Engineer: The target is competence protein ComFB from Alicyclobacillus: MPIVNVTEQLATQLLQDSEIYDLLKCKCEQCISDVLAMALNRLPARYVTTDTGRVFVNASYYLHPQLQSDIVTELTRSALQVSSHPHHAQQPKVADTP

The starting binder is an antibody Fv with these heavy and light chains: VH: QVQLVQSGAEVKKPGASVKVSCKASGYTNTHATINWVRQAPGQGLEWMGWILDLFDYANYAQKVQGRVTMTADTSTSTAYMDLRSLRSDDTAVYYCARVELVSKVSGMHVWGQGTTVTVSS VL: DIVMTQTPLSLSVTPGQPASISCKSSQSFVNSNGIIRLYWYLQKPGQPPQLLIYKLSNRASGVPDRFSGSGSGTDFTLKISRVEAEDVGIYYCMQTLQTPLTFGQGTKVEIK

Predicted complex (target, then binder):
């Protein structure tokens, strides 16, 4: 039986689909990954067994309301922190002149 | 279910300040930004900024930067917009609009009724 | 700032006929998660704006299926398959790709 960390799955979905995404100044893949990593390191894992190896449709069925609220809080905190101190200032660009 | 109720209309002189309140009523146990959007007479919509209730963090449009302060009081479910050094071109209807950080329906889903601010000498 | 340009600015429609509103952005809506953060609002006479369409094509609660949103890149469209008397008002597109959030100039829809 496959095991899924529902905290990670929900955090990933929320960051992509929610209005938390709009708090980021830089929305590149590195900054998104930094937000997820920072938030998940402050959240408890919640492992479940599944028939399919995934929690489809509504991962919130597997979480207490408090954990769902905690995920929103930590994603939001992390989005604001990453926006204040981005991993990089902007996308790599080809140098024009010496 | 959630409703936003704003403070009443204001008439001000140039150079004064105005503070508009936006109180959420109904069931509001989710985190949100409160966005402030104004509409001058006969004009379109202009976003002024948002206040994030969770961390008392605000982001302002450059046009009003330095003249505006947005705050939230989570104990009363009320957001405030304080606009200073008023000018005649600040005459507008001021709306608050709630954006839930996590919701089935995203965007400015709930709007206040609007607060008319008239700036005249 | 991203400039959102709507056309037409005014539209007079016979009841039951279709209507189409264009919204063009000054920047492409390219992002890393594939979600286009474009919104449509209706402001009926004497009322605050109300959300119609979120994230390009999703109807808000209670919005009839005669409203549909579409588009890509810089070009976006709101369609009303059959305009009714209750659809009168000013329609605004809006972007949340970056701050400041910006609206189009509005398209006034009237019944004729």
């Amino acid at each position: 039986m496959p095991i899924v960390n529902v905290t990670e799955q929900l955090a990933t979905q929320l960051l992509q689909d929610s209005e938390i995404y709009d708090l980021l100044k830089c929305k590149c893949e590195q900054c998104i990954s930094d937000v997820l990593a920072m938030a998940l390191n402050r959240l408890p894992a919640r492992y479940v067994t599944t028939d399919t190896g995934r929690v489809f449709v509504n991962a919130s069925y597997y979480l207490h309301p408090q954990l769902q609220s905690d995920i929103v809080t930590e994603l939001t905190r992390s989005a604001l922190q990453v926006s204040s101190h981005p991993h990089h200032a902007q996308q790599p660009k080809v140098a024009d002149t010496p | 279910q959630v409703q936003l109720v704003q403070s009443g209309a204001e008439v001000k002189k140039p150079g004064a300040s105005v503070k508009v309140s936006c109180k959420a009523s109904g069931y509001t146990n989710t985190h949100a930004t409160i966005n402030w959007v104004r509409q001058a007479p006969g004009q379109g919509l202009e976003w002024m900024g948002w206040i994030l209730d969770l961390f008392d963090y605000a982001n302002y449009a450059q046009k009003v930067q330095g003249r505006v302060t947005m705050t939230a009081d989570t104990s009363t479910s009320t957001a405030y917009m304080d606009l200073r050094s008023l000018r005649s071109d600040d005459t507008a209807v001021y709306y608050c609009a709630r954006v839930e950080l996590v919701s089935k329906v995203s965007g400015m889903h709930v709007w206040g009724q609007g607060t008319t601010v008239t700036v005249s000498s | 700032d991203i400039v959102m340009t709507q056309t037409p600015l005014s539209l007079s429609v016979t009841p039951g006929q279709p209507a189409s509103i264009s919204c063009k952005s000054s920047q492409s809506f390219v992002n890393s998660n594939g979600i286009i953060r474009l919104y449509w609002y209706l402001q009926k006479p004497g009322q605050p704006p109300q959300l119609l369409i979120y994230k390009l094509s999703n109807r808000a609660s209670g919005v009839p299926d005669r409203f549909s949103g579409s588009g890509s890149g810089t070009d976006f469209t709101l369609k009303i398959s059959r305009v009714e008397a209750e659809d009168v008002g000013i329609y605004y597109c809006m972007q949340t790709l970056q701050t400041p959030l910006t609206f189009g100039q509005g398209t006034k829809v009237e019944i004729k």

Where do they meet?

Analyst: On a mostly helical surface. The light chain covers a largely polar stretch from target Q16 to K27. Heavy CDR-H2 lies against the helix bearing target T76 and L80, and CDR-H3 reaches between the two regions. Numbering is sequential along each chain. All structures and binding effects here are computed, so read them as predictions rather than measurements.

Engineer: Heavy L101 touches target I20, V72 and T76 and shares a backbone hydrogen bond with E19, while the light L97 backbone bonds to target K27. Should I worry that heavy L101Y with light L97D might wreck binding?

Analyst: No, predicted binding is about the same, so the starting design remains the incumbent, our best so far. Light D97 keeps its bond, as a backbone contact can. Heavy Y101 rests on target E19 and I20 without the hydrogen bond. New contacts from heavy H31 and light N31 may offset the losses.

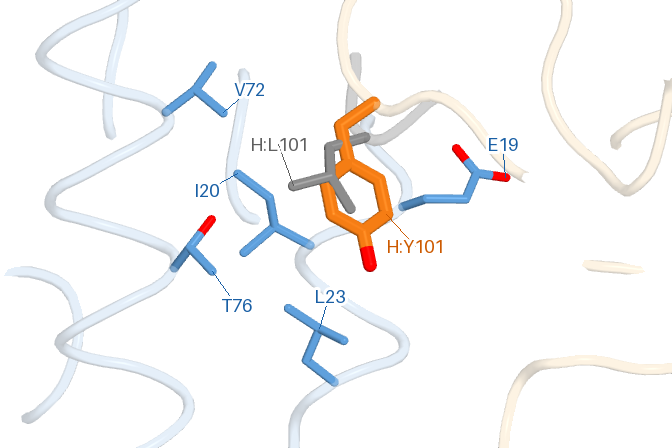
Heavy L101Y near target E19, I20, V72 and T76, with the old side chain gray, the new one orange and target residues blue. Throughout, dashed lines are the polar contacts of just the one model drawn; a bond that most other predictions lack is treated as absent in the text.

Engineer: Does heavy L101H alone, replacing that same leucine, reduce affinity?

Analyst: Yes, predicted affinity falls sharply, and no reliable bound arrangement emerges. Polar histidine may suit this largely nonpolar patch poorly, though there are no dependable contacts to confirm that.

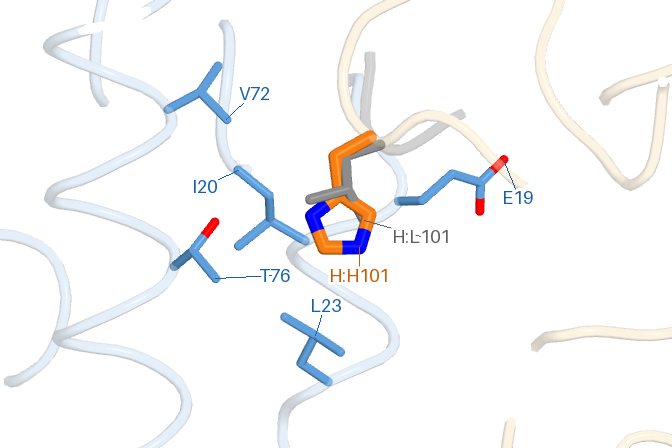
Heavy L101H with target E19, I20, L23, V72 and T76.

Engineer: Heavy H31, in CDR-H1, only grazes target S69 and T73. Is complex formation favoured or disfavoured by H31S?

Analyst: Neither, by this prediction, and the incumbent stays. Serine makes no lasting contact, but the histidine probably offers little to lose in this design.

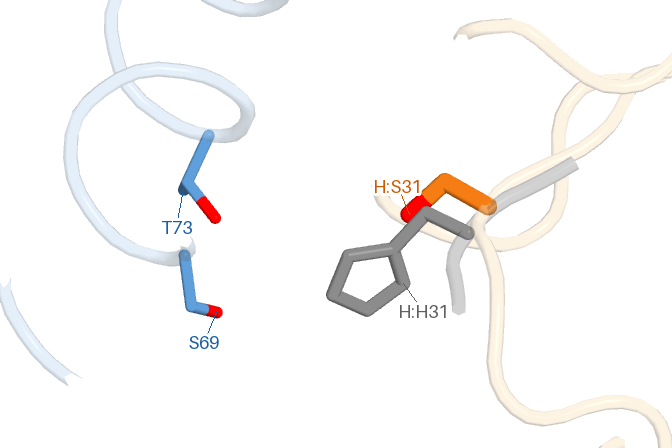
Heavy H31S beside target S69 and T73.

Engineer: Heavy Y57 rests on target L80. Light K55, in CDR-L2, forms a salt bridge with target E19 and bonds to the D17 backbone. What is your best estimate for heavy Y57I with light K55V?

Analyst: Binding weakens, by this estimate. The isoleucine hardly reaches target L80, and the valine holds neither of lysine's partners. Losing the charge pair is a plausible cause, but either replacement could contribute.

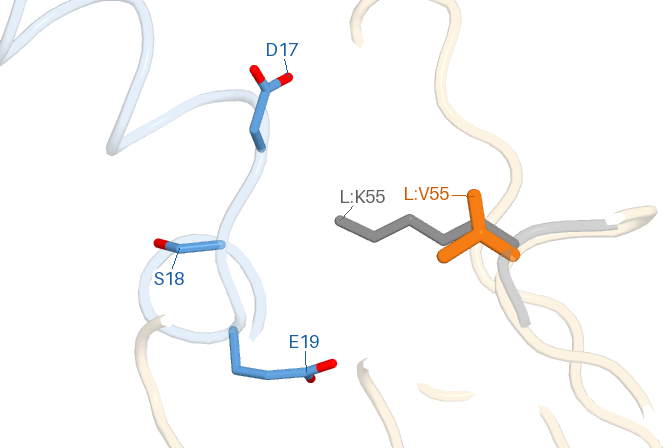
Light K55V with target D17, S18 and E19.

Engineer: Take heavy Y57W with heavy L101W, changing the residues against target L80 and I20 respectively. Is this mutant a better binder than the incumbent?

Analyst: No, it is predicted to be far poorer, and it cannot be placed on the target with confidence. The bulky tryptophans may crowd the interface, although their effects cannot be separated.

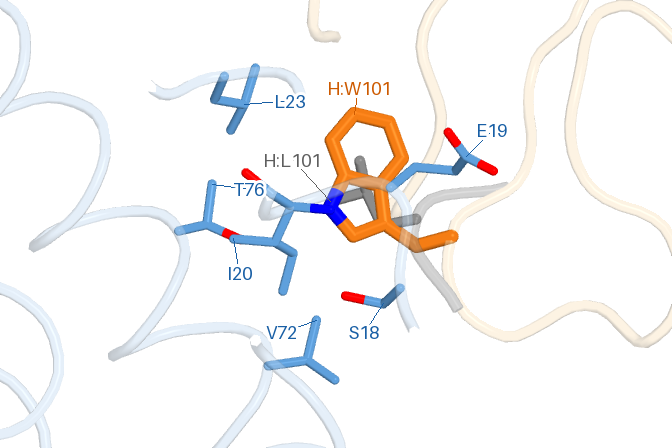
Heavy L101W among target E19, I20, L23, V72 and T76.

Engineer: Light T99, in CDR-L3, has no consistent target contact. Comment on whether T99I favours or disfavours binding.

Analyst: It favours binding in the model, and this mutant becomes the incumbent. Isoleucine brushes target D22, L23, L24 and K25. It may add useful nonpolar surface at the rim, though such faint contacts are only a partial explanation.

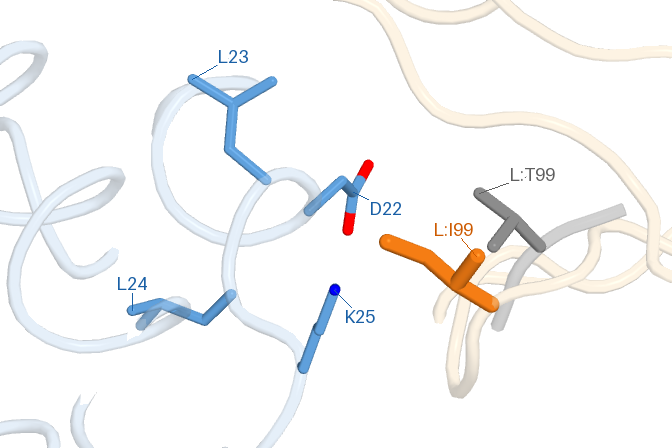
Light T99I alongside target D22, L23, L24 and K25.

Engineer: Light V30, in CDR-L1, also lacks a steady partner. Is V30L any cause for worry?

Analyst: No, it is predicted to leave binding alone and is not carried forward. Leucine does not engage the target either, so its extra carbon probably has nothing to act on.

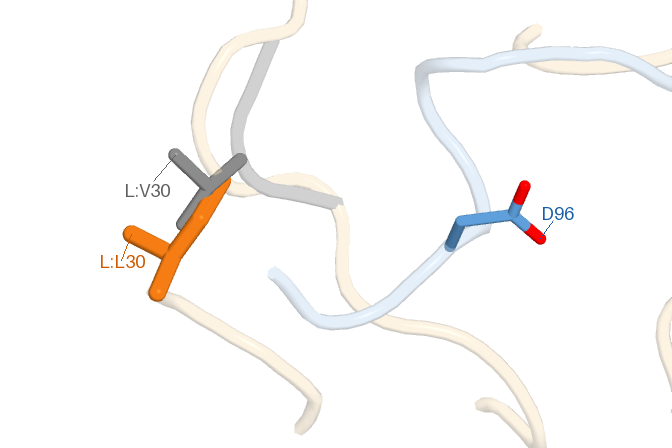
Light V30L with target D96.

Engineer: Heavy L52, in CDR-H2, sits against target L80. Does L52V reduce affinity?

Analyst: No, it raises predicted affinity and joins light T99I in the incumbent. Valine still meets target L80. Heavy Y57 gains a hydrogen bond to target S84 and heavy L101 reaches target L23, although heavy L54 leaves target T76. The shorter side chain may let its neighbours settle more favourably.

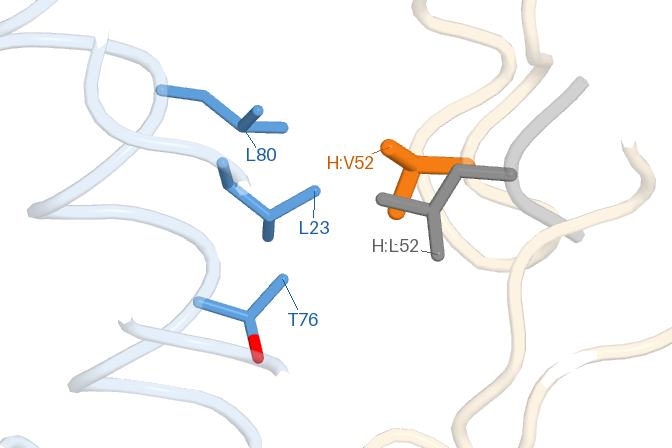
Heavy L52V near target L23, T76 and L80.

Engineer: Light L101, in CDR-L3, makes no stable contact. Is complex formation favoured or disfavoured by light L101F?

Analyst: Neither; modelled formation is essentially unaffected, so leucine stays. The ring reaches target D22, while heavy W50 trades that same residue for target L80. This looks like a reshuffling of contacts with little net benefit.

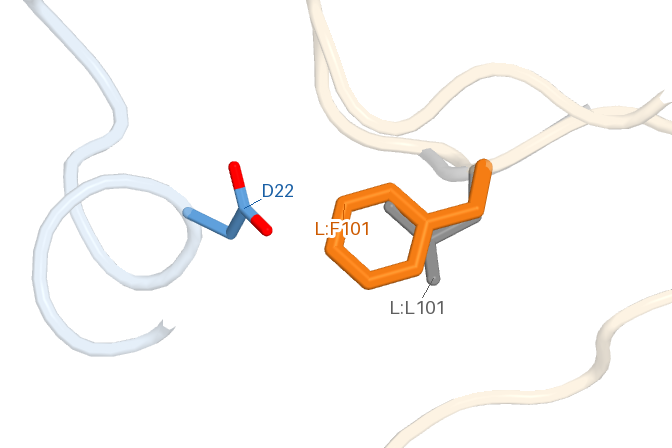
Light L101F next to target D22.

Engineer: Neither heavy A32 in CDR-H1 nor heavy D53 in CDR-H2 engages the target. Would you estimate that A32Y with D53P strengthens, weakens or preserves binding?

Analyst: Strengthens, by this estimate, and both enter the incumbent. Neither new residue has a steady target partner, so contacts do not explain the gain. Proline restricts the backbone and tyrosine can fill space between loops, so better loop support is possible, but neither can be credited alone.

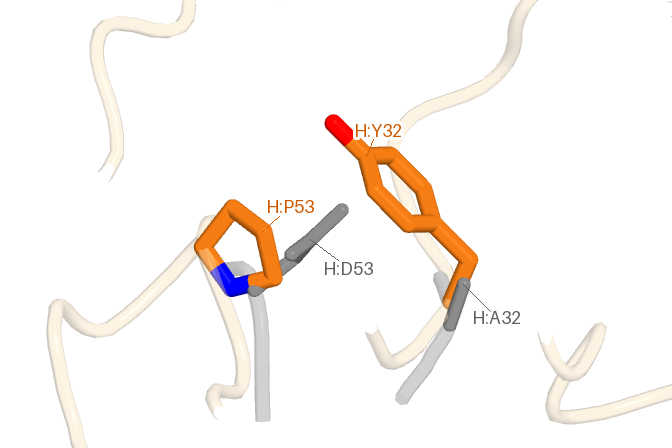
Heavy A32Y and D53P, with no target residue close enough to draw.

Engineer: Heavy T33 skims target L23, and light K55 still holds target D17 and E19. Does heavy T33I with light K55Q make a better binder than the incumbent?

Analyst: No, a much poorer one is predicted. Isoleucine settles against target L23, but glutamine loses both of lysine's interactions, and light I35 and R37 let go of target D17 and Q16 respectively. Both mutants lacking this lysine fare worse, which suggests its charge matters, though each carries another replacement.

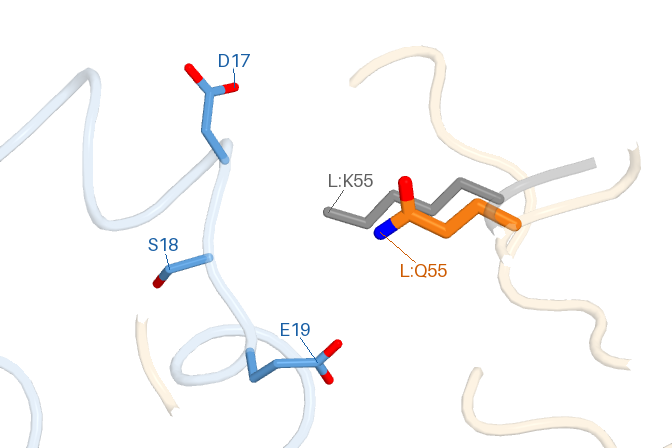
Light K55Q with target D17, S18 and E19.

Engineer: Light R37, in CDR-L1, bonds to the backbones of target Q16 and S18, lies against Y21 and forms a salt bridge with D22. Heavy V52 touches target L80. How does heavy V52W with light R37L affect binding?

Analyst: It strongly disfavours predicted binding, leaving no trustworthy picture of the complex. Leucine cannot supply arginine's polar interactions, and tryptophan may overfill a spot where valine outperforms leucine. Either could be responsible.

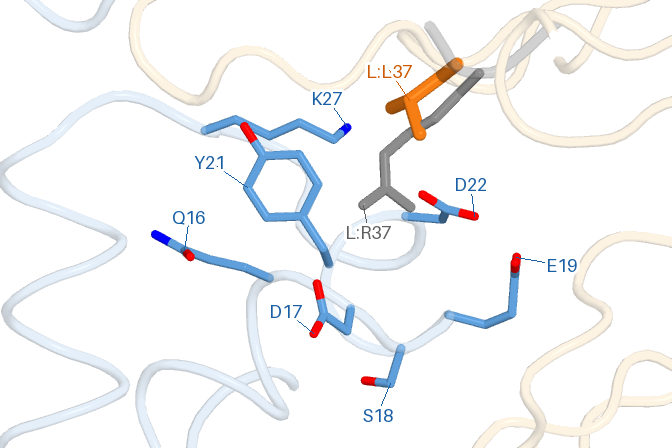
Light R37L amid target Q16, S18, Y21 and D22.

Engineer: Heavy F55, in CDR-H2, lies across target T76, R77 and L80. Should I worry about F55R?

Analyst: Yes, binding is predicted to worsen. Arginine still touches target R77 and L80, but loses T76 and brings its positive charge close to R77. Heavy H31 also loses a hydrogen bond it makes to target T73 in the incumbent. Charge repulsion is the likely problem.

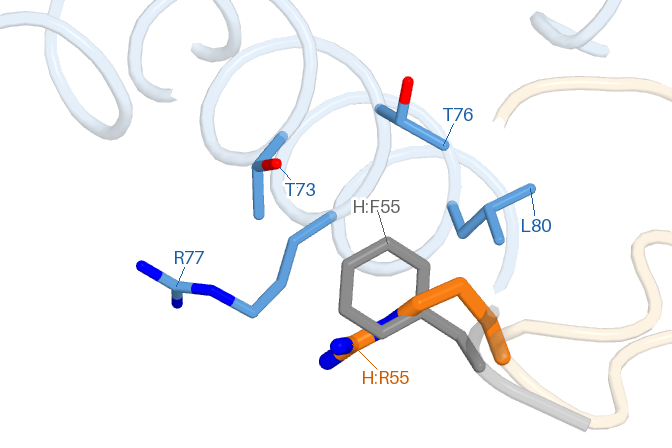
Heavy F55R beside target T73, T76, R77 and L80.

Engineer: Does light R37M alone, replacing the arginine paired with target D22, reduce affinity?

Analyst: Yes, computed affinity drops greatly. Methionine only grazes target D22, and light N33, I35 and K55 lose contacts with target Y21 or D17. A long, flexible side chain is apparently insufficient without arginine's charge and hydrogen bond donors.

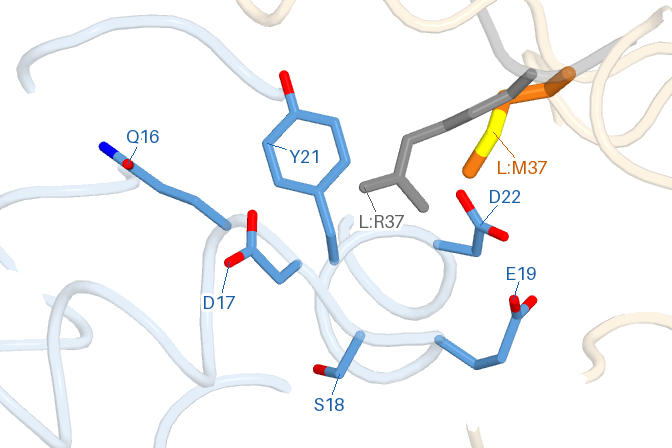
Light R37M with target Q16, D17, S18, Y21 and D22.

Engineer: That arginine also leans on target Y21. Is complex formation favoured or disfavoured by light R37F?

Analyst: Strongly disfavoured, in the prediction. Phenylalanine meets target Y21 and K27, but the salt bridge and arginine's hydrogen bonds disappear, as does the bond from light N33 to target Q16. Aromatic contact and new bonds nearby seem unable to compensate.

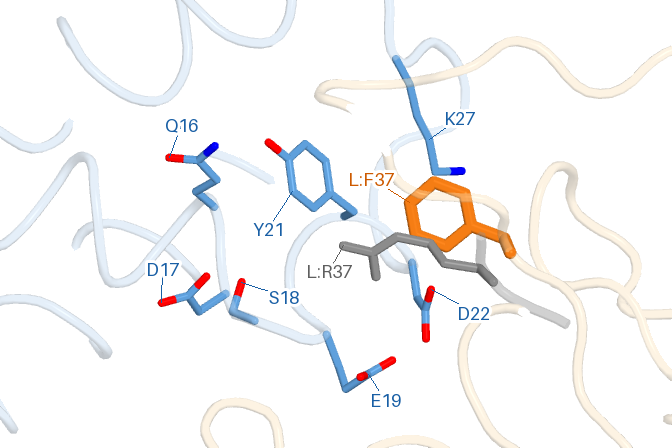
Light R37F near target Q16, S18, Y21, D22 and K27.

Engineer: Light N33, in the same loop, bonds to the target Q16 backbone and touches Y21. What is your estimate for N33K?

Analyst: It preserves binding, by this estimate, and the incumbent stands. Lysine keeps only a glancing contact with target Q16. The asparagine's bond therefore looks dispensable, perhaps because light R37 also holds that backbone.

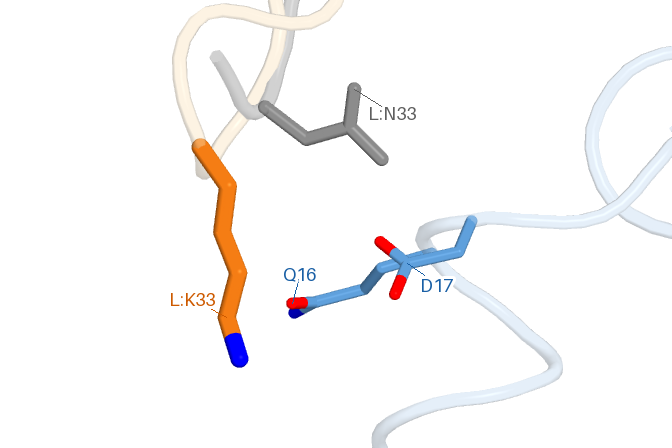
Light N33K near target Q16 and D17, with the old binder laid onto the new pose.

Engineer: Heavy V99, in CDR-H3, touches target E19, and light R37 holds target Q16, S18, Y21 and D22. Is the mutant with heavy V99I and light R37P a better binder than the incumbent?

Analyst: No, it is expected to be poorer. Isoleucine keeps the contact with target E19, while proline finds no steady partner, and light S32 gains a bond to target Y21. Losing arginine probably drives the decline. The drop is smaller than with its other replacements, but that does not establish a benefit from heavy V99I.

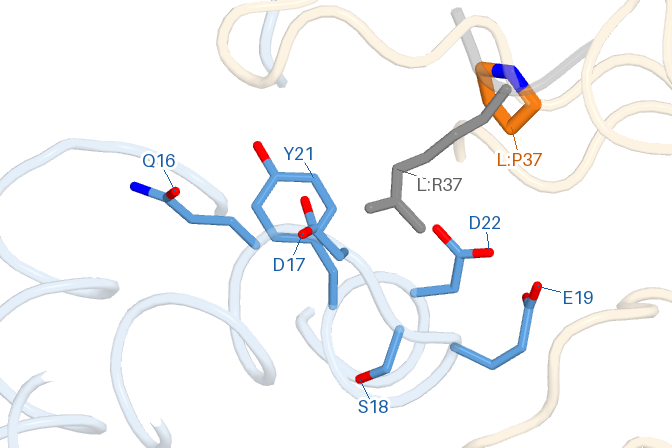
Light R37P with target Q16, S18, E19, Y21 and D22.

Engineer: Which design comes out best overall?

Analyst: The one carrying heavy A32Y, L52V and D53P with light T99I. It has a confidently modelled interface and is predicted to bind far better than the start.

Its sequences are: VH: QVQLVQSGAEVKKPGASVKVSCKASGYTNTHYTINWVRQAPGQGLEWMGWIVPLFDYANYAQKVQGRVTMTADTSTSTAYMDLRSLRSDDTAVYYCARVELVSKVSGMHVWGQGTTVTVSS VL: DIVMTQTPLSLSVTPGQPASISCKSSQSFVNSNGIIRLYWYLQKPGQPPQLLIYKLSNRASGVPDRFSGSGSGTDFTLKISRVEAEDVGIYYCMQTLQIPLTFGQGTKVEIK

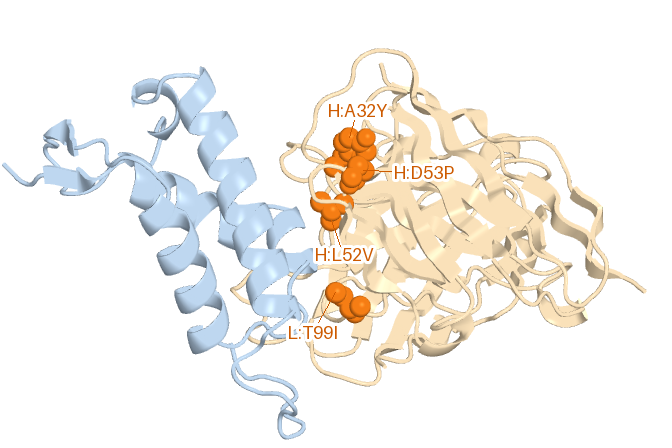
The whole final complex, with the target pale blue, the binder pale orange and side chains that differ from the start as orange spheres.

Engineer: What does this target want from a binder?

Analyst: The predictions favour positive, hydrogen-bonding side chains facing its acidic stretch. Arginine at light 37, paired with target D22 and the nearby backbone, is the clearest case. Lysine at light 55, opposite target E19, also appears important, though that evidence comes from paired replacements.

Against the nonpolar patches, they favour hydrophobic residues of fitting size: valine at heavy 52, phenylalanine at heavy 55 and tyrosine at heavy 57 around target L80, and leucine at heavy 101 against target I20 and L23. Tyrosine is tolerated at heavy 101, at least alongside light L97D. Isoleucine at light 99 helps at the rim, and heavy Y32 with P53 helps without direct contact.

They argue against neutral replacements for light R37 or K55, positive charge beside target R77, histidine at heavy 101 and, less certainly, tryptophan at heavy 52, 57 or 101. In these models, extra contact elsewhere does not repay the loss of either salt bridge.